Side-chain swaps in a nanobody modelled against a hydrogenase maturation protease

The starting design is a 116-residue nanobody (VHH) that has no well-defined position on its target in the model. That target is a hydrogenase maturation protease from Ignisphaera aggregans, possibly a single domain of it. All complexes here are modelled, and the binding outcomes are predicted from them, not measured.

Target: MVEIVKRKDICKLIDNIIKNSYTIVCIGTYLRSDDRVALELCKIINRYNITTISCEHGLENCVHEIIEKKLTKLAIFDAAIIEGAELNGIVILSVDELEDIHGISISSHYIPINIVVRYLKDNLSNIEIIFIAIPVKNLEIGLEMSPEVKSLLEDIAKCFTYS

Starting design: QVQLVESGGGLVQPRGSLRLSCAASGFTVSKAIISWYRQAPGKEREMVSTILAPIDYTNYSDSVKGRFTISRDNAKNTVYLHMNSLKPEDTAVYYCNAKGGRSNPWGQGTQVTVSS

Here is the predicted structure of the unmutated complex.
Amino acid sequence: MVEIVKRKDICKLIDNIIKNSYTIVCIGTYLRSDDRVALELCKIINRYNITTISCEHGLENCVHEIIEKKLTKLAIFDAAIIEGAELNGIVILSVDELEDIHGISISSHYIPINIVVRYLKDNLSNIEIIFIAIPVKNLEIGLEMSPEVKSLLEDIAKCFTYS
Amino acid sequence: QVQLVESGGGLVQPRGSLRLSCAASGFTVSKAIISWYRQAPGKEREMVSTILAPIDYTNYSDSVKGRFTISRDNAKNTVYLHMNSLKPEDTAVYYCNAKGGRSNPWGQGTQVTVSS
């Protein structure tokens, strides 16, 4: 199931995530321009006593912490190229549908996220995952985020710090 | 104590073969994510191959696909990297890494040199 959440509705989603005690998991790469967007989100919100896990280069690099702390409610943020999409909101995706969704390309990682989730489910019962794709424009090698993506990041981050 | 020890590196001719071993102690490879990485001089460490033992998933980088095979021997608590059709560009220090336990240990590495 794919659900588009427009900018005006992002904070409603974020409030629900916080109220239900999801752990915020951020996946990305600092060396690929907009692919850092989720990592920067976790860096910002971590300053406000929100528990975050930053998974540079893929979710597989965080499985030890997730399993050790028995974190069974995860809100996973990652960058995606979304065909025809405006940078006007975020997208909720089913983990089971990540590879088959037309027009959406989740940021590349060594191990596909759905495969790492299968590993997590094998190690933790009753795991609940919300996957949130942040639309981006540029995944080429580079150290700077697009201005449009930075603006969207700020709007998302505000929702964690607002209340 | 959690430890990974690589072995099996050496000097080999082009188109030759080697088998690297990653022997684990302090945890069970059959429940882990084990990856081989390599690092050539002046380059970043790059993933070569990964095995997620509980779900029988294997993955390879494009540069080694069709030439390298990752496998495991649960009785010996060891993961192998079978390298065939070796090329000079495969020259690097090869490291194994485990994920999924209380830590993500790295081995100390084994040198593979393919003569030109």

Residues are numbered sequentially along each chain, without an antibody numbering scheme. Each round alters the template, the best nanobody so far, and is compared with it.

Round 1. The swaps are K to R at position 31 and I to V at 33 in CDR1, Y to S at 57 in CDR2, and G to R at 100 in CDR3. The modelled interaction gets weaker. Neither design docks convincingly, so no contacts explain the difference, and the starting design remains the template.

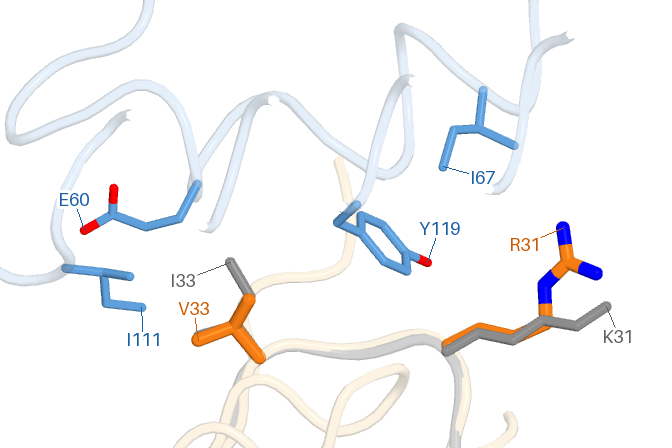
Swaps at 31 and 33 with target E60, I67, I111 and Y119, the template overlaid on the new pose; in close-ups, old side chains are gray, new ones orange and target residues blue. Throughout, dashed lines are the polar contacts of just the one model drawn; the discussion ignores those that don't recur across predictions.

Round 2. Changing Y to F at position 57 alone weakens the modelled interaction. The swap keeps the aromatic ring and removes its hydroxyl, but placement is still too uncertain to say what that group does. Y57 stays.

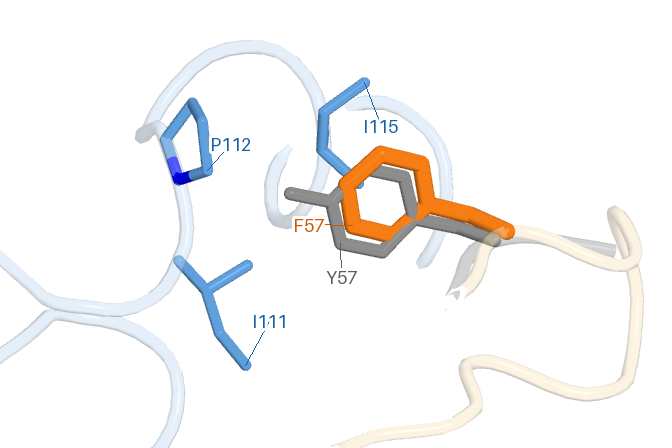
Y to F at position 57, with target I111, P112 and I115.

Round 3. CDR2 takes T to S at position 50, P to I at 54 and I to T at 55, while CDR3 takes K to G at 99. The result is a weaker modelled interaction. With no dependable pose before or after, the cause is unclear, and all four swaps are dropped.

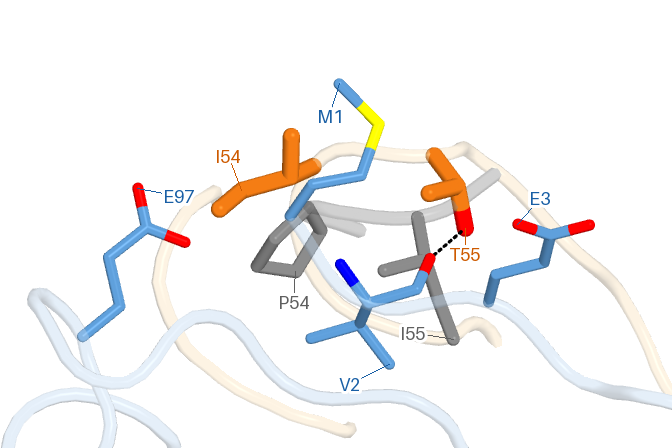
Swaps at 54 and 55 with target M1, V2, E3 and E97, the template overlaid on the new pose.

Round 4. With P to E at position 54, the modelled interaction gets stronger. The nanobody now has a credible pose, in which E54 lies near target D122. Both are negatively charged, so this proximity does not explain the gain. Replacing proline may let CDR2 adopt a more suitable shape, or glutamate may suit the polar surroundings. The variant becomes the template.

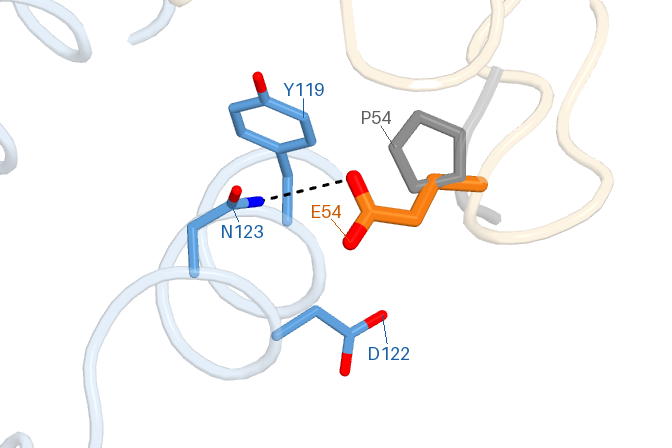
P to E at position 54, with target Y119, D122 and N123.

Round 5. N to T at position 104, in CDR3, makes the modelled interaction weaker. N104 rests against target H64, whereas threonine keeps no consistent contact. Its shorter, branched side chain probably cannot reach as the amide does. N104 is retained.

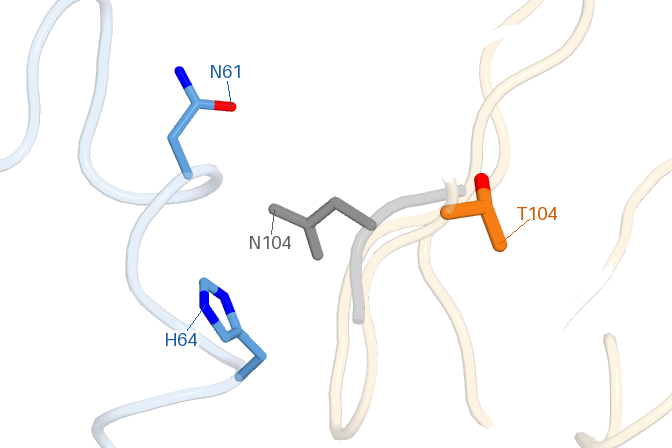
N to T at position 104, with target N61 and H64.

Round 6. The swap is L to I at position 52, in CDR2, and the modelled interaction becomes much stronger. Both residues pack against target Y119, so the contact partner alone does not account for the gain. Isoleucine is the same size but branches nearer the backbone, which may fit the aromatic ring better or steady the loop. I52 joins the template.

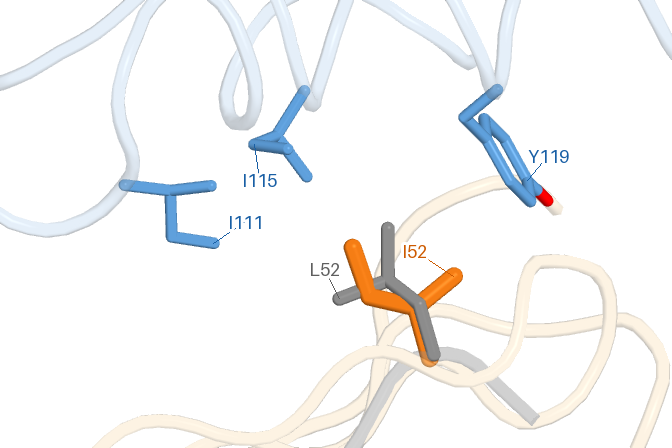
L to I at position 52, with target I111, I115 and Y119.

Round 7. This round combines K to T at position 31, Y to F at 57, K to R at 99 and R to P at 102. Together they weaken the modelled interaction. Position 31 keeps its backbone hydrogen bond to target Y119, 57 still lies against target I115, and 102 still grazes target H64. K99 packs against target E60 and N61; arginine keeps the E60 contact and hydrogen-bonds to N61. These contacts show no obvious cause for the loss, and the set is discarded.

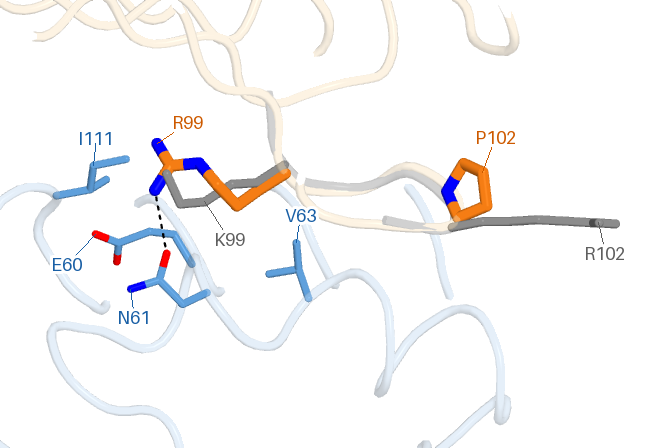
Swaps at 99 and 102, with target E60, N61, V63 and I111.

Round 8. T to I at position 58 accompanies three CDR3 swaps: K to R at 99, G to L at 101 and S to G at 103. The modelled interaction gets stronger. Where lysine only packed against target E60 and N61, R99 packs and forms a salt bridge with E60 and hydrogen-bonds to N61. Positions 58 and 103 have no lasting target contact before or after, 101 only brushes target H64, and the unchanged N104 loses a hydrogen bond to H64. Arginine's broad, charged tip plausibly suits this acidic and polar patch, but it was also present in round 7, without the salt bridge, and cannot be credited alone. All four swaps carry forward.

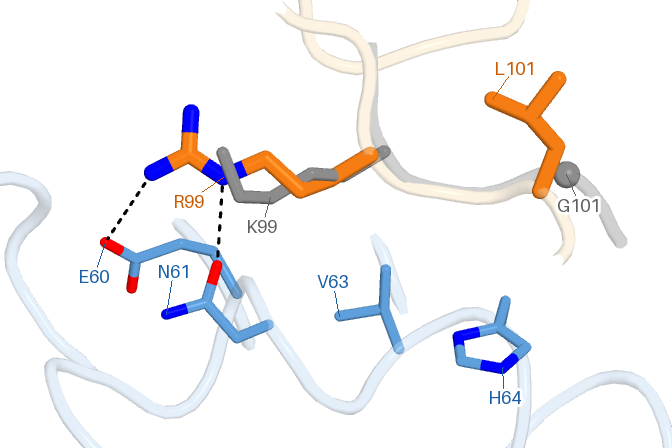
Swaps at 99 and 101, with target E60, N61, V63 and H64.

Round 9. After Y to A at position 57, the modelled interaction is far weaker. The template's tyrosine packs against target I115, and with alanine the nanobody no longer docks reliably. A methyl group presumably leaves too much of that hydrophobic surface uncovered. The template keeps Y57.

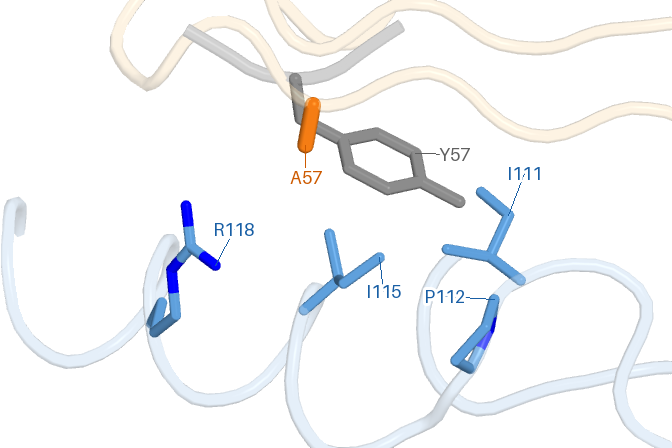
Y to A at position 57, with target I111, P112, I115 and R118.

Round 10. The swaps are I to V at position 33, T to V at 50, Y to K at 57 and G to A at 103. The modelled interaction weakens sharply. In the template, I33, T50 and Y57 pack against target Y119, I111 and I115 respectively, while G103 makes no steady contact. The variant has no trustworthy pose. Trading the ring at 57 for a charged chain is a likely contributor, though the swaps cannot be separated, and none is kept.

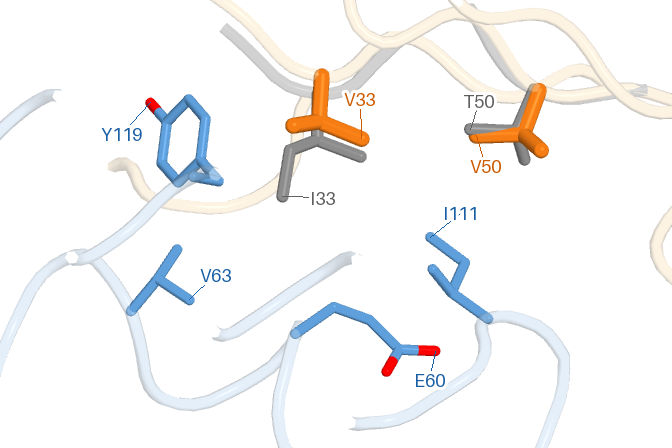
Swaps at 33 and 50 with target E60, V63, I111 and Y119, the variant overlaid on the template's pose.

Round 11. K to T at position 31, E to Q at 54, Y to F at 57 and L to V at 101 give a much weaker modelled interaction. In the template, K31 hydrogen-bonds through its backbone to target Y119, and E54 packs against target Y119 and D122 and hydrogen-bonds to target N123. The variant sits elsewhere. T31 has no regular partner, Q54 skims target N20, Y22 and E128, and V101 skims target D96. F57 packs against target V5, K12, L13 and I92 instead of I115. Removing the like charge beside D122 thus brings no benefit in this combination, and the template stands.

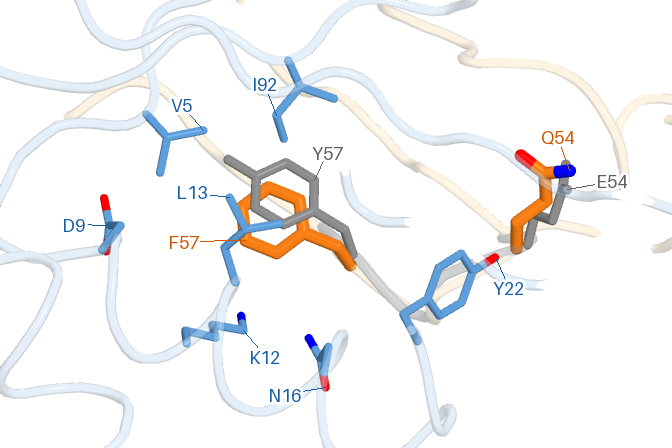
Swaps at 54 and 57 with target V5, K12, L13, Y22 and I92, the template overlaid on the new pose.

Round 12. G to F at position 103 leaves the modelled interaction weaker. Neither residue holds a contact with the target, so the effect is probably indirect, perhaps through the shape of CDR3. G103 stays.

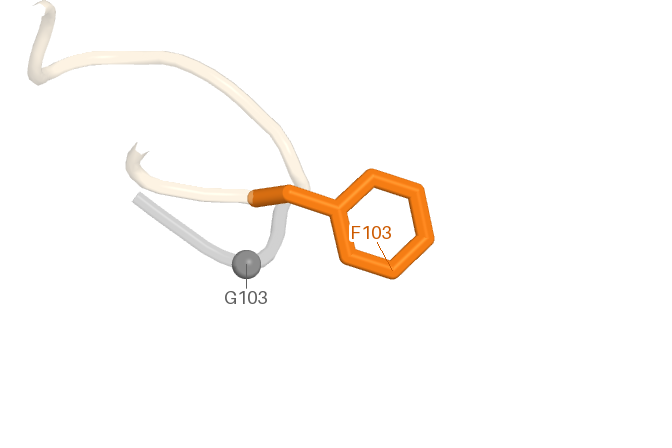
G to F at position 103, with no target residue near enough to be drawn.

Round 13. I to V at position 33 comes with G to S at 100, G to R at 103 and N to T at 104. The modelled interaction gets far weaker. The template packs I33 against target Y119, holds G100 lightly against target V63, H64 and Y119, and hydrogen-bonds N104 to the backbone of target N61. The variant loses any clear placement. Threonine at 104 was already unfavorable alone, and replacing two glycines may further constrain CDR3. The set is rejected.

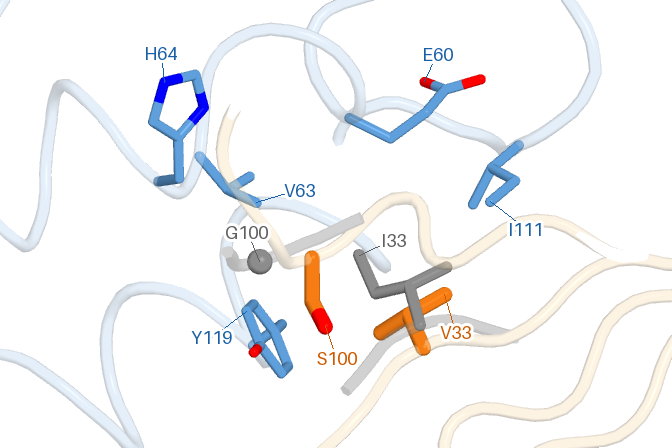
Swaps at 33 and 100 with target E60, V63, H64, I111 and Y119, the variant overlaid on the template's pose.

Round 14. Swapping N to H at position 104 greatly weakens the modelled interaction. Histidine keeps the hydrogen bond to the backbone of target N61 and adds packing against that residue, but the nanobody's R99 loses its salt bridge with target E60. The larger ring may shift CDR3 enough to break that pairing. N104 remains.

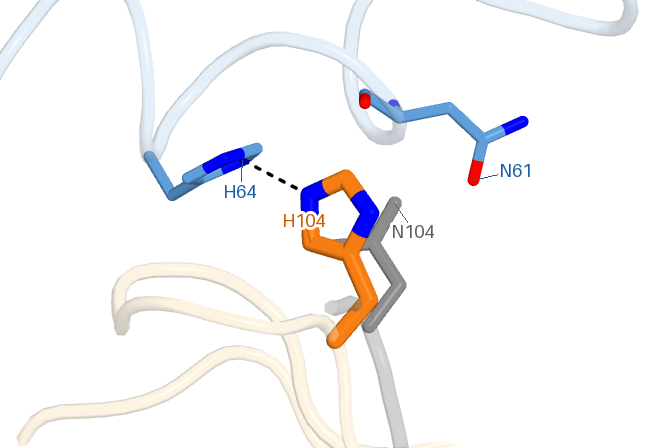
N to H at position 104, with target N61 and H64.

Round 15. Y to N at position 57 yields a far weaker modelled interaction. The tyrosine's packing against target I115 gives way to an uncertain pose, suggesting that a small polar amide cannot stand in for the ring. The swap is not kept.

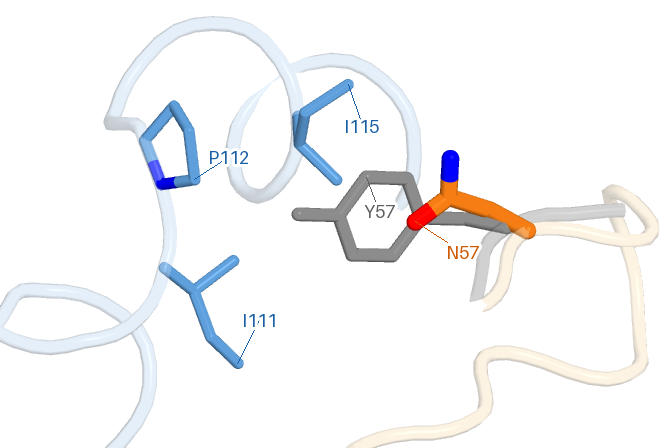
Y to N at position 57 with target I111, P112 and I115, the variant overlaid on the template's pose.

The best design overall comes from round 8. It carries I52, E54, I58, R99, L101 and G103, docks with confidence, and has a far stronger modelled interaction than the start.

Final design: QVQLVESGGGLVQPRGSLRLSCAASGFTVSKAIISWYRQAPGKEREMVSTIIAEIDYINYSDSVKGRFTISRDNAKNTVYLHMNSLKPEDTAVYYCNARGLRGNPWGQGTQVTVSS

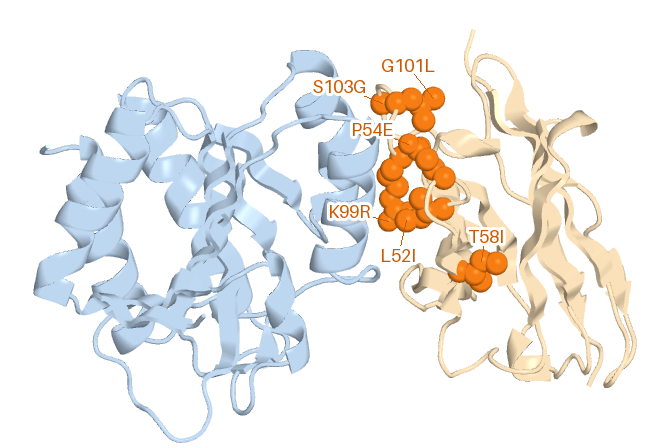
The whole final complex, with the target pale blue, the nanobody pale orange and side chains that differ from the start as orange spheres.

The predictions favor a binder that covers the helical target surface from I115 to N123 with well-fitted hydrophobic side chains. Target Y119 is central, meeting the nanobody's I33, I52, I55 and K31 backbone, and isoleucine is strongly preferred to leucine at 52. I55 also packs against target R118 and D122 and hydrogen-bonds to R118 through its backbone. Tyrosine at 57 covers target I115, while glutamate at 54 reaches target N123 and is favored over proline despite the nearby like charge. On the adjacent target loop, I111 meets the nanobody's T50, and Y110 meets framework residues Y37 and M47.

At target E60, N61 and H64, the predictions favor a polar CDR3, with arginine at 99 paired to E60, asparagine at 104 bonded to the N61 backbone and R102 resting on H64. They disfavor threonine or histidine at 104, a bulky ring in place of glycine at 103, and the loss of tyrosine at 57, where no replacement tried, even phenylalanine, appears in an improved design.